# Design review: a minibinder for carrot histidine-containing phosphotransfer protein 1

The target is histidine-containing phosphotransfer protein 1 from Daucus carota subsp. sativus.

Target sequence: MELFQMQKRYIEYNASMFREGYFDDQFKQLQQLQYGGSPGFVAEVVSMYLADSDSLFNVLTAAMDEEPKDFKKMDGYAHKIKGSSAGVGAQRVRDACIAFRGFCDEQNAEECMRCLVQAKQEYAIGKDKLHHLLMLERQIVEAGGIVPLLHLM

Starting binder: GKVELDVLVKLLKEAMKEDAEGFKKLLKELEYAQENNFSKEEIKKIVNKYLGKYSDKELKELLKEKFPKETNSFSYIIFKIIKIIRNN

Modelled complex:
């Protein structure tokens, strides 16, 4: 059974993303907006978020490797990642960026590096989860189905 | 509706923390609407009061101008929500 099984897999995977804490209520609200008449909205936003974030983590990593450290420049990049992550509800990445920015304010390069490593790890996992969710969503849409909305959590 | 309002208020608040430019009056009215459970039509009136004169293209450009420290994805979400509200 193709469509019902696709929808079941989507529901189960979606629930795991929230249970594991990678995404918060902001992401649920984006899904509600899509369900309410904006088809493809979540896929559009997620694709832009990943493109923005991939680029920003690259330039932040490069900035962190420079000497002397430009904490203002690094703070600016981390602000952008934090804002984008808040916008899609990527709460683990957002929180790691908040911590990073705090250590930028202190000009504490060692703690900035630790937070950057953590932020990149959280992002890598979150990106894989979003990529998989979009794949499940696409399967449902291509089968002519409706992406389910589940707010049982 | 309420979801559009809740998301818009959250994003405008986030942008206003770092960007001194912005829609301060709009945000204030939207926060009031949120607290008082305004209808779709009431929310649409608020948004149109401040933004109704802008085409979609002009609105995208305005959002990039007013929130220059934010990413494309952040501005796009705001743009899309405003478009949904205006088309209700």
């Amino acid at each position: 059974m193709e469509l019902f099984q696709m929808q079941k897999r989507y529901i189960e995977y979606n629930a795991s993303m929230f249970r594991e804490g990678y995404f918060d209520d902001q992401f649920k609200q984006l899904q509600q907006l899509q369900y309410g008449g904006s088809p493809g909205f979540v896929a559009e936003v997620v694709s832009m978020y990943l493109a923005d974030s991939d680029s920003l983590f690259n330039v932040l990593t490069a900035a962190m490797d420079e000497e002397p450290k430009d904490f203002k420049k690094m703070d600016g990049y981390a602000h952008k990642i934090k804002g984008s992550s808040a916008g899609v509800g990527a709460q683990r990445v957002r929180d790691a960026c908040i911590a990073f920015r705090g250590f930028c304010d202190e000009q504490n390069a060692e703690e900035c590096m630790r937070c950057l490593v953590q932020a990149k790890q959280e992002y890598a996992i979150g990106k894989d989860k979003l990529h998989h969710l979009l794949m499940l969503e696409r399967q449902i849409v291509e089968a002519g189905g409706i992406v389910p909305l589940l707010h049982l959590m | 509706g309420k979801v559009e309002l809740d998301v818009l208020v959250k994003l405008l608040k986030e942008a206003m923390k770092e960007d001194a430019e912005g829609f301060k009056k709009l945000l204030k009215e939207l926060e009031y609407a949120q607290e008082n459970n305004f209808s779709k039509e009431e929310i649409k009136k608020i948004v149109n009061k401040y933004l109704g004169k802008y085409s979609d293209k002009e609105l995208k450009e305005l959002l990039k101008e007013k929130f220059p420290k934010e990413t494309n994805s952040f501005s796009y979400i705001i743009f899309k929500i405003i478009k949904i509200i205006r088309n209700n």

All structures and binding changes here are computational predictions, not experimental observations.

## Round 1: p.Asp6His and p.Glu14Asp

Together, p.Asp6His and p.Glu14Asp, both in binder helix 1, leave predicted binding about the same. His6 hydrogen-bonds to target Gln29, which Asp6 only grazed, while the shorter Asp14 loses the salt bridge to target Lys82. The effects may cancel, or both may be small. The starting design remains the baseline.

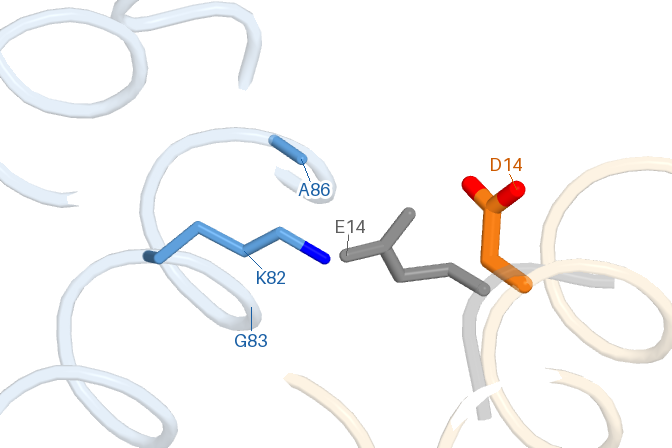
The p.Glu14Asp change near target Lys82, Gly83 and Ala86, with the old side chain gray, the new one orange and target residues blue. Each close-up shows one of several predicted models, with close polar atoms joined by dashes; some don't hold up in repeat predictions, and the text doesn't count them.

## Round 2: p.Lys69Tyr and p.Thr71Phe

The loop changes p.Lys69Tyr and p.Thr71Phe are predicted to impair binding. Position 69 loses its backbone hydrogen bond to target His79, and binder Glu70 loses its bond to the same residue. Thr71 lay against target Asp52, Lys80 and Ser84; Phe71 keeps only Lys80 and adds Gly83. Aromatic bulk may fit this polar patch poorly. Neither change is kept.

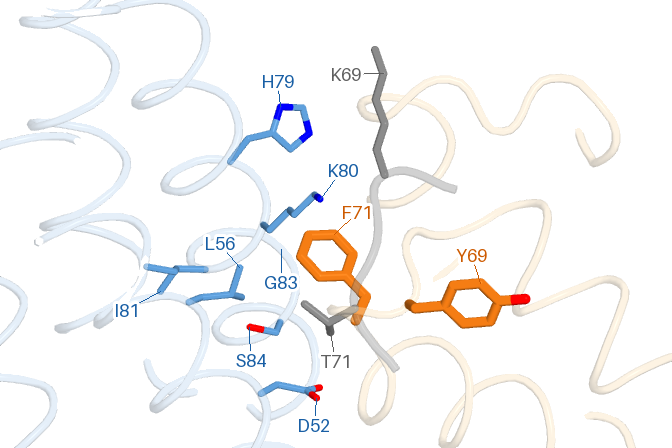
The p.Thr71Phe and p.Lys69Tyr changes near target Asp52, His79, Lys80, Gly83 and Ser84.

## Round 3: p.Leu11Lys

With p.Leu11Lys in helix 1, the modelled interaction gets weaker. Leu11 only brushed target Gln26 and Gly87, whereas lysine hydrogen-bonds to Gln26 and the Gly87 backbone. However, binder Glu14 and Glu70 lose their polar links to target Lys82 and His79. The new bonds may not repay those losses or the cost of partly burying a charge. Leu11 stays.

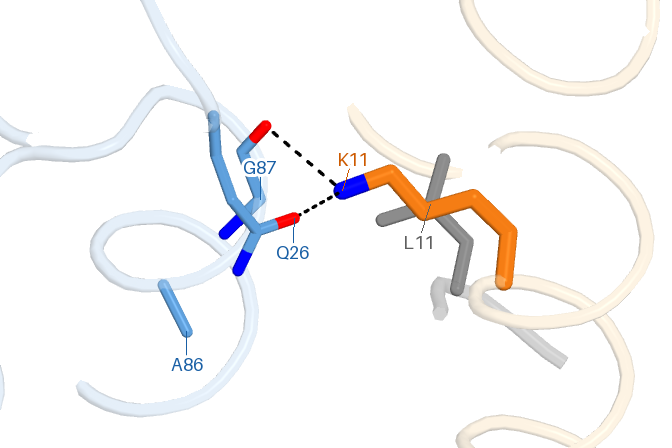
The p.Leu11Lys change beside target Gln26, Ala86 and Gly87.

## Round 4: p.Asp6Glu and p.Glu70Met

Combining p.Asp6Glu in helix 1 with p.Glu70Met in the loop is expected to help. The longer Glu6 reaches target Gln29 to form a hydrogen bond. Met70 gives up the hydrogen bond to target His79 and just skims it, while binder Phe74 gains contact with target Gly87. Neither change can be credited alone, and both enter the baseline.

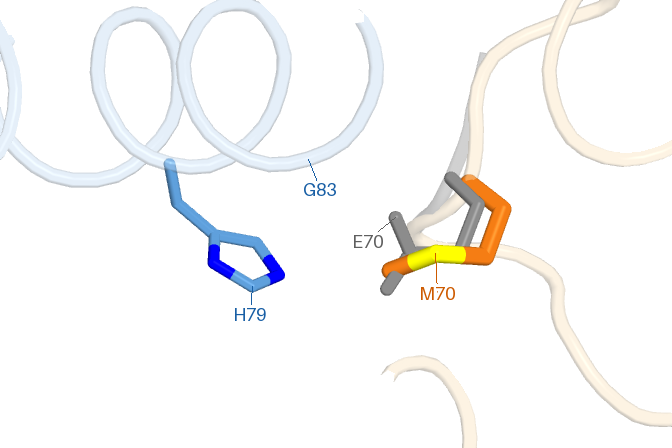
The p.Glu70Met change near target His79 and Gly83.

## Round 5: p.Arg86Lys

Predicted binding is essentially unaffected by p.Arg86Lys in helix 5. Neither side chain makes lasting contact with the target, and the positive charge is preserved, which probably explains the indifference. The baseline keeps Arg86.

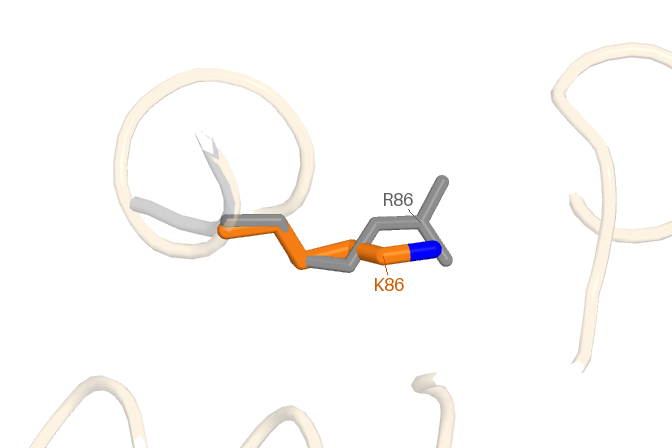
The p.Arg86Lys change, with no target residue close enough to draw.

## Round 6: p.Glu14Tyr

In helix 1, p.Glu14Tyr is predicted to improve binding greatly. The salt bridge to target Lys82 gives way to a ring resting on target Gly83 and Ala86. These small residues leave a shallow surface that a broad aromatic side chain plausibly covers well. Binder Glu18 takes over the Lys82 salt bridge and gains a backbone hydrogen bond with target His79, while binder Lys17 no longer sits close to the like charge of Lys82. Tyr14 joins the baseline.

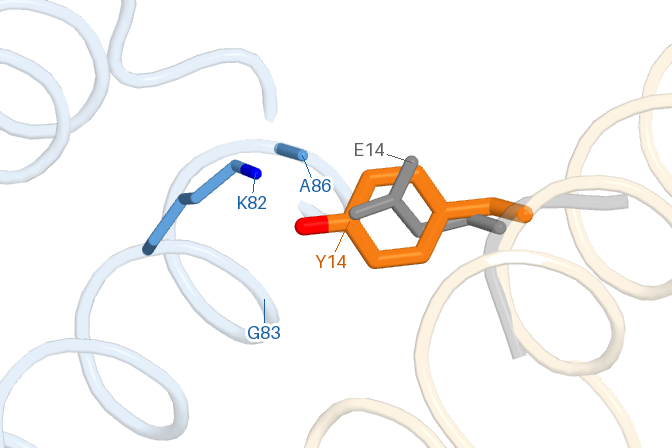
The p.Glu14Tyr change beside target Lys82, Gly83 and Ala86.

## Round 7: p.Phe74Asn

The helix 5 change p.Phe74Asn is expected to hurt. Phenylalanine lay against target Gly87; asparagine instead hydrogen-bonds to the backbone of target Gly83. Binder Glu18 also loses its salt bridge to target Lys82. Nonpolar cover seems worth more than a hydrogen bond on this glycine-rich stretch, and Phe74 is retained.

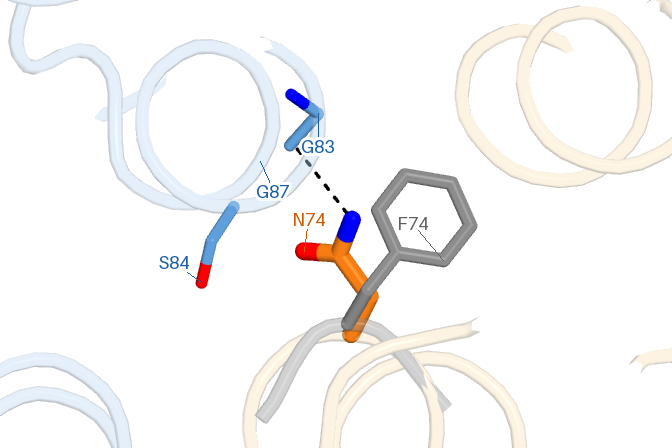
The p.Phe74Asn change next to target Gly83, Ser84 and Gly87.

## Round 8: p.Val7Ile and p.Tyr14Glu

The modelled interaction gets much weaker with p.Val7Ile and p.Tyr14Glu in helix 1. Ile7 keeps valine's contact with target Gln29 and adds Leu33. Glu14 restores the salt bridge to target Lys82 but uncovers Gly83 and Ala86. Since this reverses round 6, losing the ring is the likely main cause. The baseline stands.

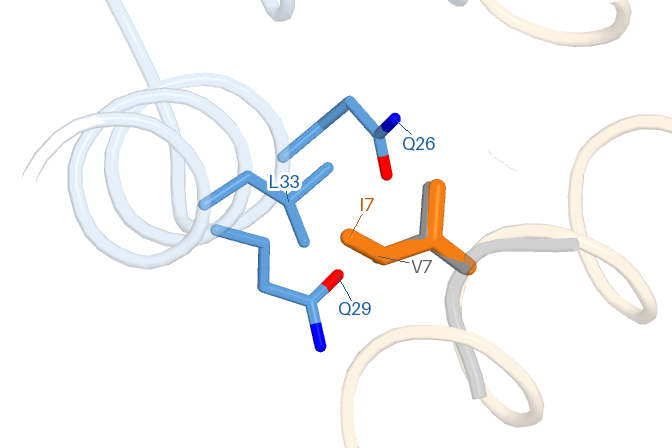
The p.Val7Ile change near target Gln26, Gln29 and Leu33.

## Round 9: p.Lys17Gly

On its own, p.Lys17Gly is predicted to impair binding severely. Neither residue holds a steady contact with the target, so direct contacts do not explain this. Glycine may loosen helix 1, and the neighboring binder Glu18 does lose its backbone hydrogen bond with target His79. Lys17 stays.

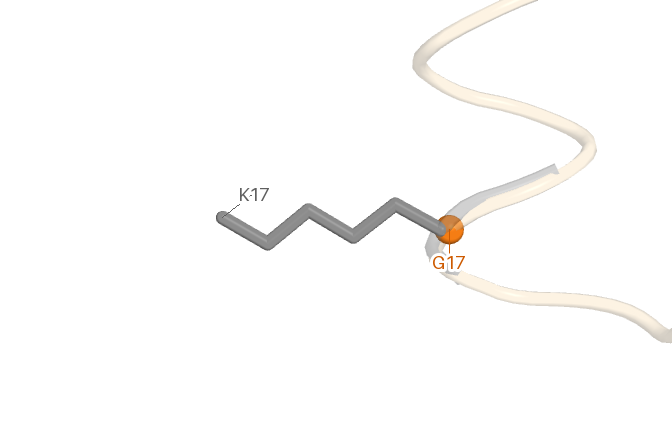
The p.Lys17Gly change, with no target residue near enough to show.

## Round 10: p.Lys69Gly and p.Tyr76Phe

Pairing p.Lys69Gly in the loop with p.Tyr76Phe in helix 5 is expected to hurt considerably. Lys69 rested on target His79, while glycine merely grazes target Lys80. Phe76 keeps tyrosine's packing against target Glu44, Val45 and Met48 and adds Phe41, but lacks the hydroxyl that bonded to Glu44. Either loss could be responsible, and both changes are dropped.

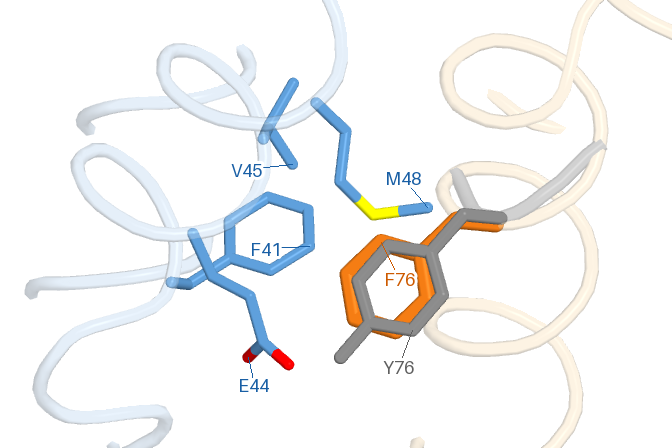
The p.Tyr76Phe change among target Phe41, Glu44, Val45 and Met48.

## Round 11: p.Glu6Lys and p.Glu18Leu

With p.Glu6Lys and p.Glu18Leu in helix 1, the modelled interaction becomes far weaker. Lys6 loses the hydrogen bond to target Gln29. Leu18 leans on target His79 but gives up both the backbone hydrogen bond there and the salt bridge to target Lys82. Removing acids from a binder facing a basic patch may contribute. The baseline keeps both glutamates.

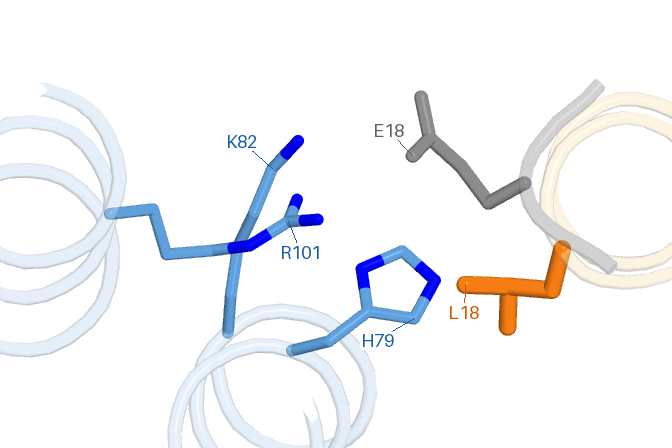
The p.Glu18Leu change near target His79, Lys82 and Arg101.

## Round 12: p.Val7Leu and p.Met70Gly

Together, p.Val7Leu in helix 1 and p.Met70Gly in the loop are predicted to impair binding sharply. Leu7 adds target Leu33 to valine's contact with Gln29, but binder Glu6 loses its bond to Gln29. Gly70 loses methionine's light touch on target His79, and binder Ser73 its bond to target Ser84. Crowding at position 7 or a floppier loop could be the cause. Neither change carries forward.

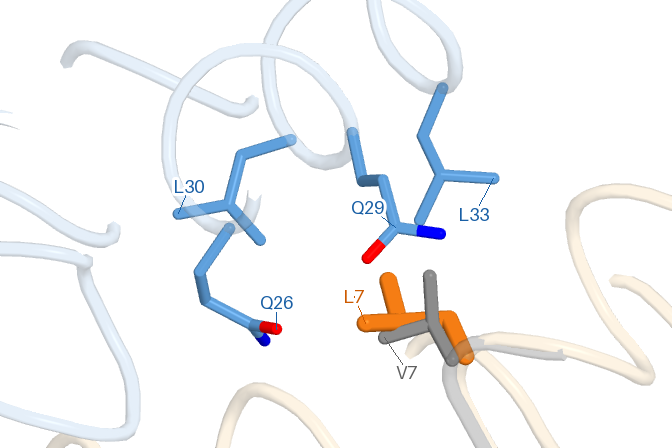
The p.Val7Leu change beside target Gln26, Gln29, Leu30 and Leu33.

## Round 13: p.Ile84Leu

The modelled interaction holds roughly steady with p.Ile84Leu in helix 5. Isoleucine only brushed target Ser38, whereas leucine settles against both Ser38 and Leu33. Extra packing at this apparent edge of the site seems to add little, so the baseline keeps Ile84.

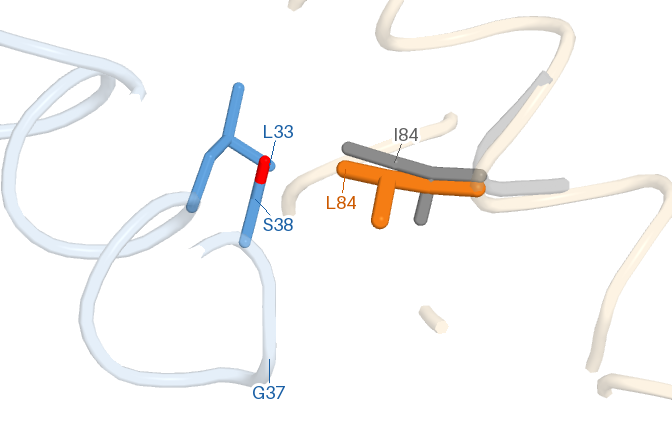
The p.Ile84Leu change near target Leu33, Gly37 and Ser38.

## Round 14: p.Tyr14His and p.Asn72His

The pair p.Tyr14His, in helix 1, and p.Asn72His, in helix 5, is expected to hurt badly. His14 scarcely reaches target Gly83 and leaves Ala86, while His72 preserves asparagine's backbone hydrogen bond to target Asp52. The smaller, more polar ring at position 14 is the likelier cause, though it is not tested alone. The baseline is unchanged.

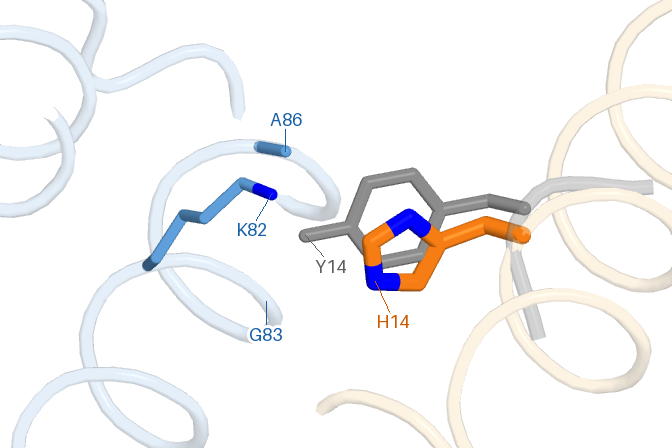
The p.Tyr14His change beside target Lys82, Gly83 and Ala86.

## Round 15: p.Glu18Gly and p.Ile77Thr

Making p.Glu18Gly in helix 1 and p.Ile77Thr in helix 5 leaves the modelled interaction much weaker. Gly18 loses the links to target His79 and Lys82. Ile77 sat against target Val45 and Gly87, but the smaller, polar threonine only skims Leu30, Phe41 and Val45, probably underfilling this hydrophobic patch. Both losses may matter, and neither change is kept.

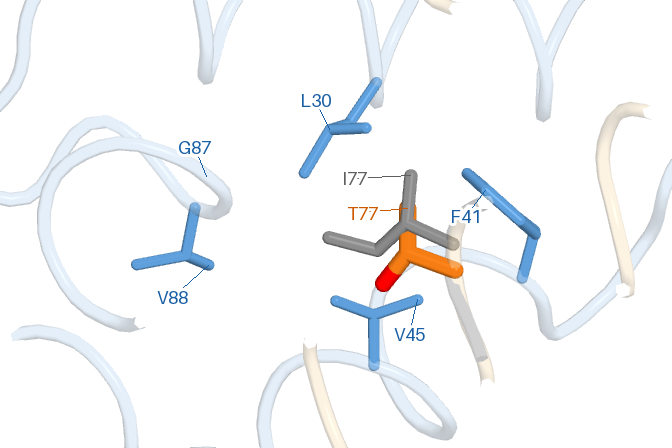
The p.Ile77Thr change among target Leu30, Phe41, Val45, Gly87 and Val88.

## Round 16: p.Lys10Asp and p.Leu11Met

In helix 1, p.Lys10Asp with p.Leu11Met is predicted to impair binding markedly. Lys10 hydrogen-bonded to target Gln26 and Gln29; the short aspartate makes only glancing contact with Gln29. Met11, like leucine, lightly touches target Gln26 and Gly87. Binder Thr71 and Ser73 also lose their bonds to target Ser84. The contacts point more toward position 10, without isolating it. The baseline stays.

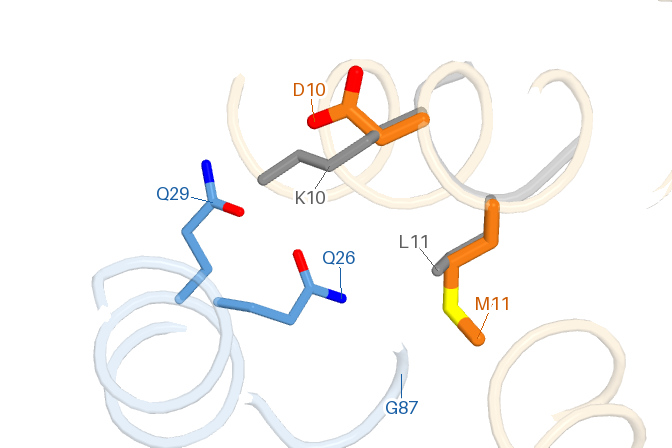
The p.Lys10Asp and p.Leu11Met changes near target Gln26, Gln29 and Gly87.

## The best design

The best design comes from round 6 and carries p.Asp6Glu, p.Glu14Tyr and p.Glu70Met. It is predicted to bind far better than the start, with a confidently modelled interface.

Final binder: GKVELEVLVKLLKYAMKEDAEGFKKLLKELEYAQENNFSKEEIKKIVNKYLGKYSDKELKELLKEKFPKMTNSFSYIIFKIIKIIRNN

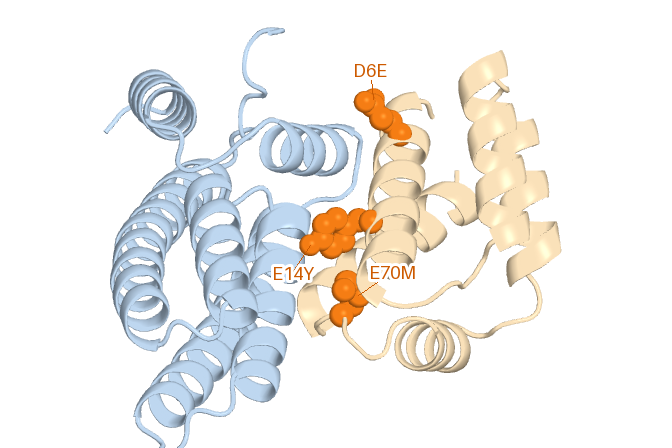
The final complex, with the target pale blue, the binder pale orange and side chains that differ from the start as orange spheres.

## What this target wants

The predictions favor aromatic cover over target Gly83, Ala86 and Gly87. Binder Tyr14 and Phe74 provide it, and each is supported by a single-change comparison.

Paired changes suggest, less firmly, keeping a bulky hydrophobic Ile77 against target Val45 and a hydroxyl-bearing Tyr76 against target Glu44. They also favor long polar side chains on helix 1: Glu6 and Lys10 for the target's glutamines, and Glu18 for its basic patch around Lys82. Small, polar Thr71 suits target Asp52 and Ser84.

Some modelled contacts go untested: binder Ser73 with target Met48, Tyr49, Asp52 and Ser84; binder Lys80 with target Phe41 and Glu44; and binder Val3, Glu4 and Ile81 with target Leu33. Binder positions 84 and 86 tolerate the conservative swaps tried.

The predictions argue against glycine at binder position 17 and, with less certainty, against glycine at 18, 69 or 70, aromatics at 69 and 71, and larger residues at 7. They also disfavor trading nonpolar side chains for new hydrogen bonds, as with Lys11 and Asn74.